Mutating a minibinder against Rickettsia felis RF_1158

The target is the putative ankyrin repeat protein RF_1158 from Rickettsia felis.

Target sequence: MNDPKQIEKLYKLIAAGEGFNPNSPLGSMMVETQALTKKFAVISFFGAVEKRELDMIKTFVEKGEIDINVKNLVPQGLILTRPTTALGIAIAQGNSEEVIKYLLANGADPKLAFDDFKKSANIDGINQLIKIAPDMIACRKKYMNLNN

Starting binder: MSERERAAEAYLRRVRRNLERAAAGGVPEEDMVEYVEVVRRSFRFVFGDELARSLGDEELDEILREVLRARQ

Every structure and binding effect here is predicted by computer, not measured.

The binder's Tyr35, on its second helix, rests against target Met29, Met30 and Thr33 and hydrogen-bonds to that threonine. Would Tyr35Trp strengthen the grip?

Result: Yes, predicted binding improves slightly, and this mutant becomes the template for further mutations. Trp35 keeps the same contacts, while binder Val27 picks up target Leu26. The larger ring may cover the greasy methionines a little better.

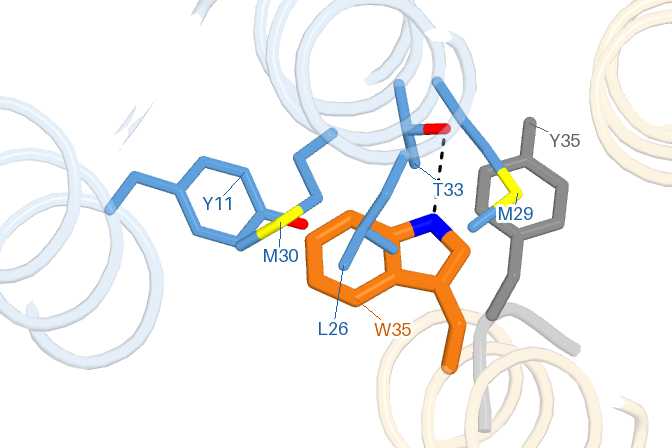
Tyr35Trp, with the old side chain gray, the new one orange, and target residues including Met29, Met30 and Thr33 blue. These views use one predicted model apiece and draw its polar contacts as dashes; the text follows the consensus of the predictions, so the two can differ.

On the first helix, binder Tyr11 lies against target Leu36 and Phe40 and hydrogen-bonds to Thr37. What would you expect Tyr11Phe to do to binding?

Result: Probably weaken it, so the template stays. The ring keeps both hydrophobic partners, but the bond to Thr37 disappears with the hydroxyl, a loss that seems to matter in this template.

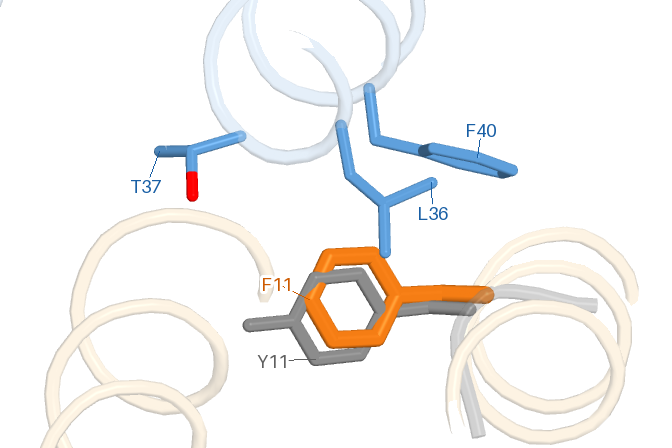
Tyr11Phe beside target Leu36, Thr37 and Phe40.

Binder Arg14 touches target Leu36, close to the similarly charged Lys39. Binder Trp35 covers the methionine patch, and Glu37 has no consistent partner. True or false: Arg14Leu, Trp35Phe and Glu37Lys together change binding very little.

Result: False; predicted binding deteriorates sharply. The mutant cannot be placed reliably on the target, so its contacts cannot tell us which mutation is responsible.

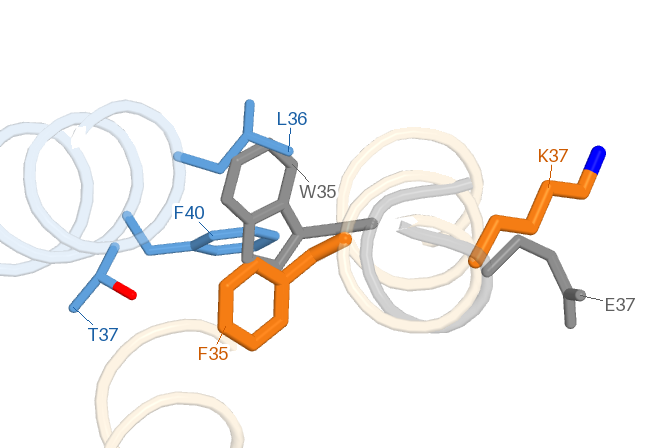
Trp35Phe and Glu37Lys near target Leu36, Thr37 and Phe40, with the template overlaid on the mutant's pose.

Binder Ala7 touches target Phe40, binder Arg14 leans on target Leu36, and binder Arg41 grazes target Asn2. Should we worry that Ala7Val, Arg14Phe and Arg41Tyr might wreck binding?

Result: Yes, binding is predicted to worsen greatly, and no dependable complex emerges. Trading two charged side chains for aromatic rings could be the cause, as could crowding at position 7.

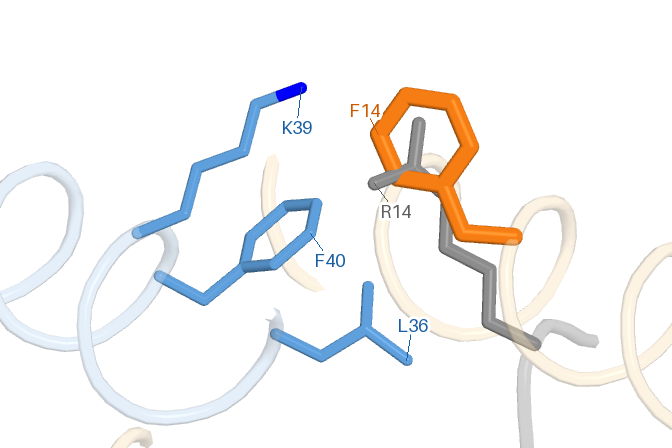
Arg14Phe beside target Leu36, Lys39 and Phe40.

Arg14Leu alone puts a hydrophobic side chain where the binder's arginine meets target Leu36, removing a positive charge near target Lys39. Is it likely to hurt the interaction?

Result: Yes, it is predicted to hurt badly, leaving the binder's position uncertain. This mutation could account for the earlier triple mutant that contained it. Despite its hydrophobic neighbour, position 14 may need a polar tip that can face water.

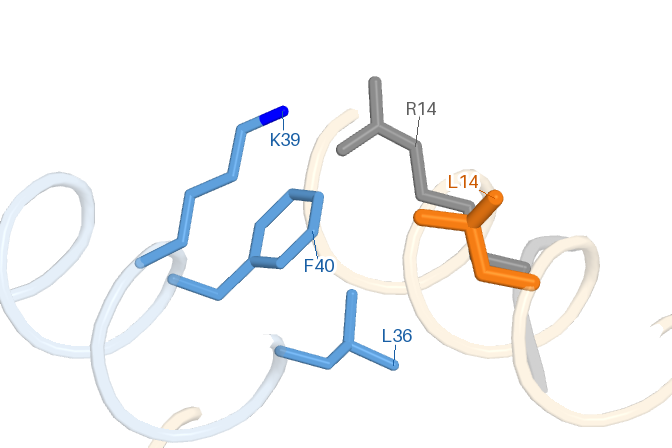
Arg14Leu beside target Leu36, Lys39 and Phe40.

Binder Phe45, on the second helix, nestles between target residues 2 to 4 and Thr59, Phe60 and Gly64. Is Phe45Tyr favourable or unfavourable when joined by Arg14Gln beside target Leu36 and Trp35Tyr at the methionine patch?

Result: Neither; the prediction looks neutral, and the template stays. Gln14 still touches target Leu36, suggesting that another polar residue can replace arginine. Tyr45 gives up target Asn2 and Asp3 but reaches Thr37 and Ala41, while Tyr35 loses target Met30. Small gains and losses may cancel.

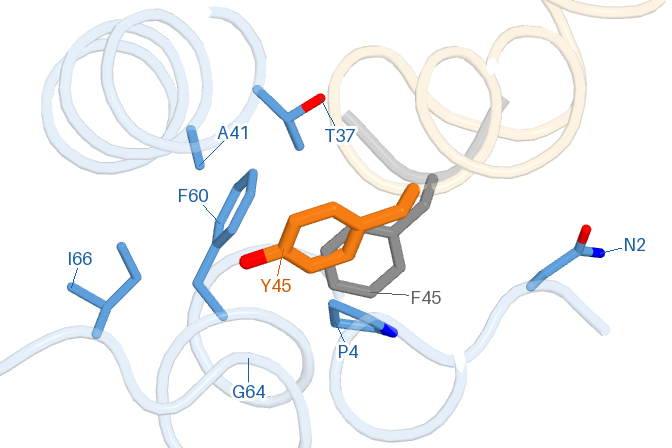
Phe45Tyr among target Pro4, Thr37, Ala41, Phe60 and Gly64.

Would Phe45His, changing only the binder ring that sits against target Pro4, Thr59, Phe60 and Gly64, strengthen the grip?

Result: No, the predicted grip is far weaker, with no clear binding arrangement. Histidine is smaller and more polar than phenylalanine or tyrosine, and probably fills this site poorly.

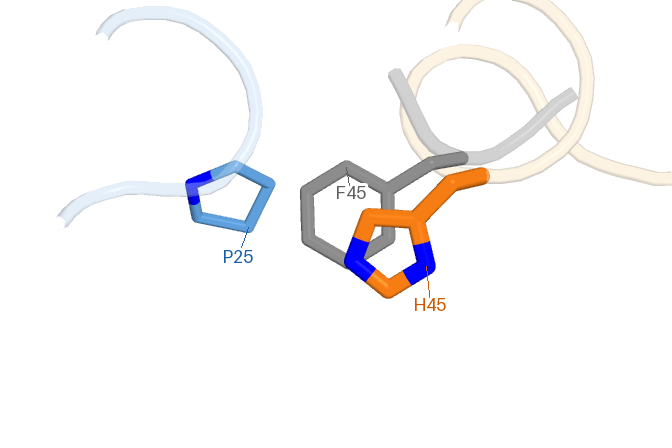
Phe45His and target Pro25, with the template overlaid on the mutant's pose.

Binder Val46 sits against target Phe40 and Ala41, with a backbone hydrogen bond to Ser44. Binder Tyr11 contacts target Leu36, Thr37 and Phe40, and binder Leu19 just brushes target Met29. What would you expect from Tyr11Lys, Leu19Phe and Val46Phe?

Result: Much weaker predicted binding, without a trustworthy placement. Lysine brings charge to a hydrophobic surface, and phenylalanine may be too bulky at 46, but neither effect is isolated.

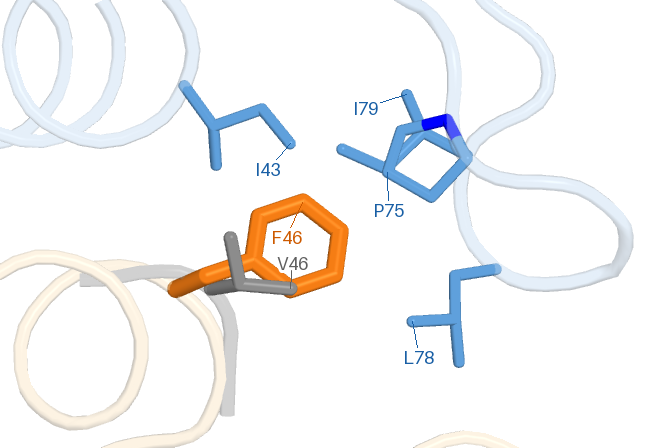
Val46Phe near target Ile43, Pro75, Leu78 and Ile79, with the template overlaid on the mutant's pose.

Along the binder's second helix, Val38 touches target Ile7, Arg41 skims target Asn2, and Val46 meets target Phe40 and Ala41. True or false: Val38Ile, Arg41Ser and Val46Asn change binding very little.

Result: False; computed binding falls steeply, and the binder finds no convincing position. A polar asparagine against target Phe40 is a plausible culprit, though the other mutations may contribute.

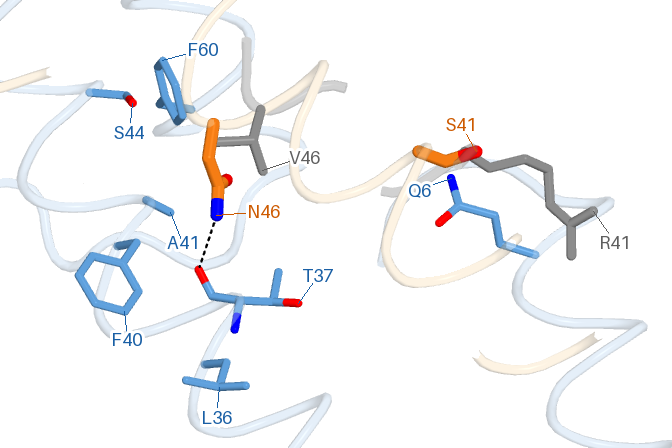
Val46Asn and Arg41Ser, with target Gln6, Phe40, Ala41 and Ser44.

Binder Asn18 makes only glancing contact with target Met29, Glu32, Thr33 and Leu36. Should we worry about Asn18Ser, combined with Arg14Ser beside target Leu36 and Trp35Met at the methionine patch?

Result: No, they seem to leave predicted binding alone, and the template is unchanged. Ser14 keeps target Leu36, again fitting a preference for polar residues. Met35 covers the patch without hydrogen-bonding to target Thr33, while Ser18 gains a bond to target Glu32 that may compensate.

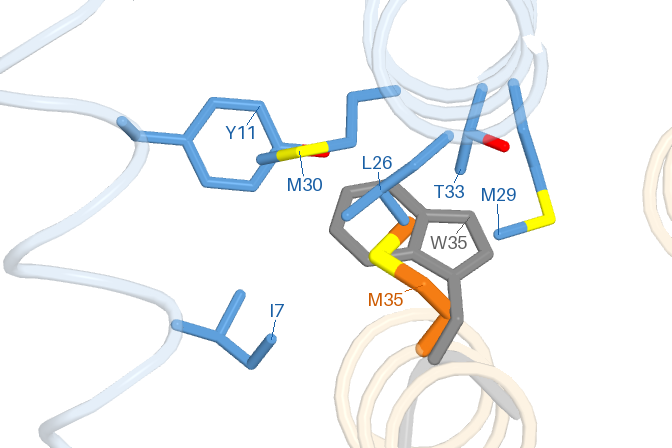
Trp35Met beside target Tyr11, Met29, Met30 and Thr33.

Binder Arg21 forms a salt bridge with target Glu32. Binder Arg14 touches target Leu36, which binder Val15 scarcely reaches. Are Arg14Trp, Val15His and Arg21Lys likely to hurt the interaction?

Result: Yes, the modelled interaction suffers greatly, and its geometry is too uncertain to read. Another hydrophobic residue at 14 fits the earlier pattern, though it cannot take sole blame.

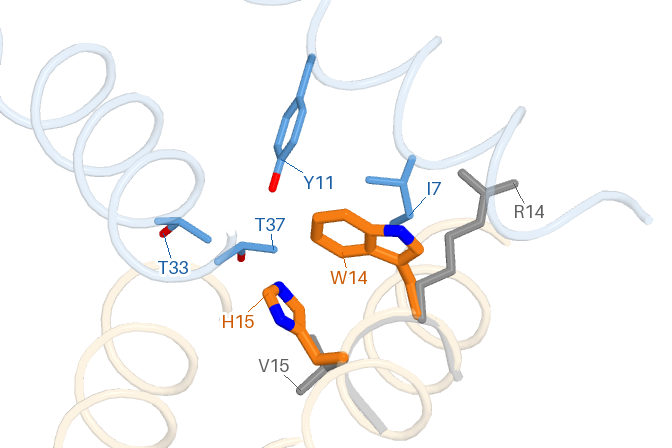
Arg14Trp and Val15His near target Ile7, Tyr11, Thr33 and Thr37, with the template overlaid on the mutant's pose.

Binder Ala7 and Tyr11 both touch target Phe40, with the tyrosine also bonding to target Thr37. Binder Trp35 lies across target Met29, Met30 and Thr33. Are Ala7Asn, Tyr11Phe and Trp35His favourable or unfavourable together?

Result: Favourable, by a large predicted margin, and this mutant becomes the template. His35 keeps the patch and the bond to Thr33, and now also touches and hydrogen-bonds to the target's Tyr11. Asn7 and Phe11 both stay on target Phe40, and binder Ser42 settles against target Thr37.

With two ring nitrogens, histidine can link two hydroxyls, an attractive explanation that no single mutant confirms. Tyr11Phe was unfavourable alone and still forfeits its hydrogen bond, so its cost appears to be outweighed or altered here.

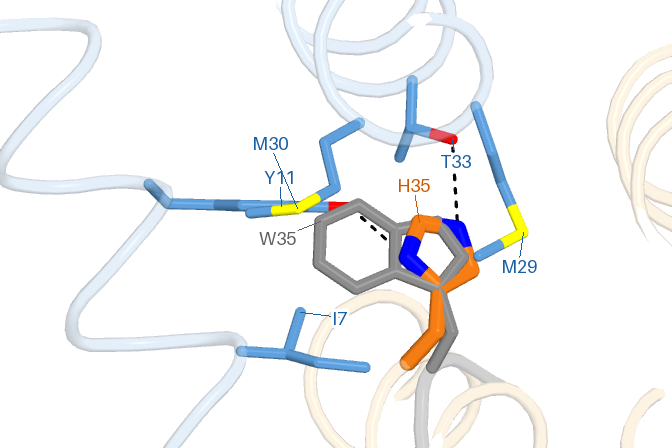
Trp35His beside target Tyr11, Met29, Met30 and Thr33.

In this template, binder Glu3 sits near another negative charge, target Glu50. Binder Asn18 hydrogen-bonds to target Thr33 and the Met29 backbone, and binder Phe45 touches target Thr59, Phe60 and Gly64. Would Glu3Arg, Asn18Ala and Phe45Tyr strengthen the grip?

Result: Yes, the predicted grip tightens slightly, and all three enter the template. Arg3 turns a likely repulsion into a salt bridge with Glu50, Tyr45 adds target Ala41, and binder Leu19 meets target Met29. Ala18 loses both hydrogen bonds, which may offset some of the gain.

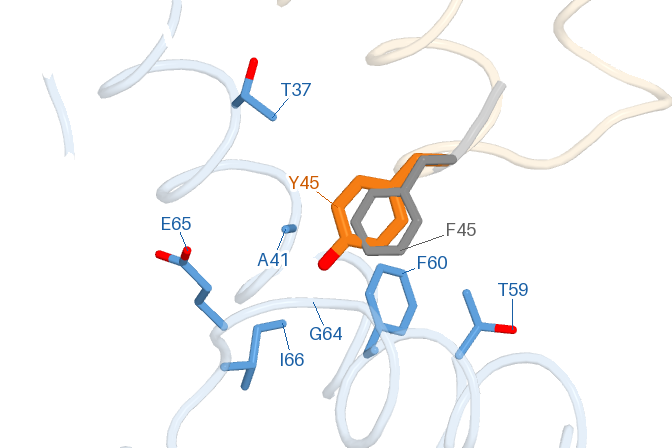
Phe45Tyr among target Ala41, Thr59, Phe60 and Gly64.

Binder Gly25, at the end of the first helix, only grazes target Pro25. What would you expect Gly25Glu to do, if anything?

Result: Probably nothing; predicted binding is about the same, and the mutation is not kept. Glu25 makes fuller contact with the proline, but extra contact at this edge seems to add little.

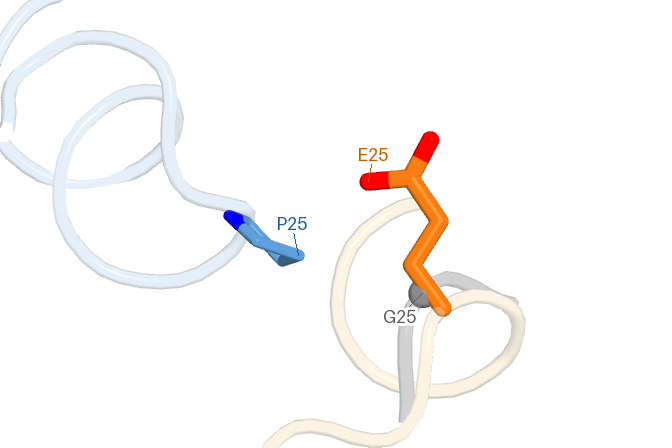
Gly25Glu beside target Pro25.

Binder Gly25 and Ser42 lightly brush target Pro25 and Thr37, respectively, while Glu58 on the binder's third helix has no lasting target contact. True or false: Gly25Glu, Ser42Asp and Glu58Pro change binding very little.

Result: False; predicted binding deteriorates, and the template stays. Glu25 rests on target Pro25, Asp42 hydrogen-bonds to target Thr37, and binder Arg41 gains target Pro4 and Glu8, though Tyr45 loses target Ala41. These contacts, mostly gains, do not explain the decline. Burying aspartate's charge or putting proline in a helix might.

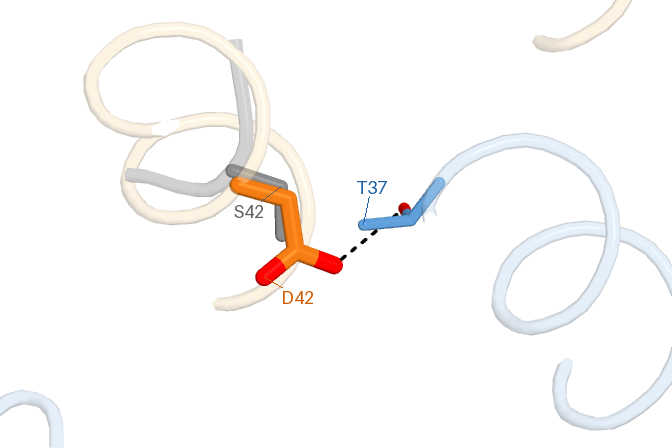
Ser42Asp beside target Thr37.

The best design carries Glu3Arg, Ala7Asn, Tyr11Phe, Asn18Ala, Tyr35His and Phe45Tyr. It is predicted to bind far better than the starting binder, with a confidently modelled interface.

Final binder: MSRRERNAEAFLRRVRRALERAAAGGVPEEDMVEHVEVVRRSFRYVFGDELARSLGDEELDEILREVLRARQ

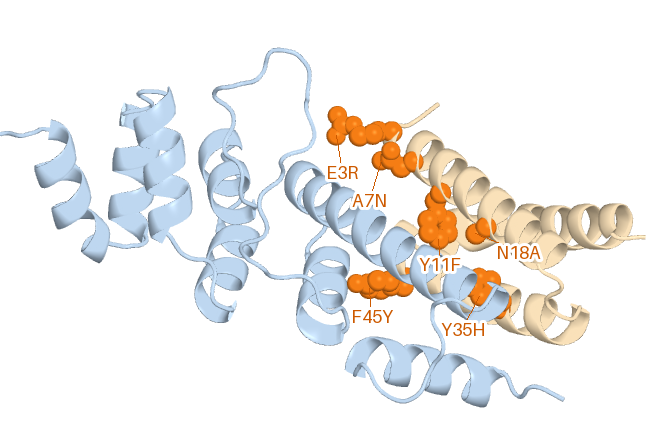
The final complex, with the target pale blue, the binder pale orange, and side chains that differ from the start as orange spheres.

The predictions favour two helices covering the target's hydrophobic surfaces. Binder Asn7, Ala10, Phe11, Val46 and Phe47 surround target Phe40, and a phenylalanine or tyrosine at 45 sits by target Thr59, Phe60 and Gly64. Position 35 accepts several side chains over target Met29 and Met30; the best design uses histidine, which also bonds to target Tyr11 and Thr33. Around these sites, binder Arg3, Arg4, Arg21 and Arg41 pair with target Glu50, Glu53, Glu32 and Glu8, respectively.

The predictions also favour keeping binder position 14 polar, and argue most directly against leucine there and histidine at 45. More tentatively, since the evidence comes from combined mutations, they favour an aromatic ring at 11 and a small hydrophobic residue at 46, and avoiding aspartate at 42 and proline in the third helix.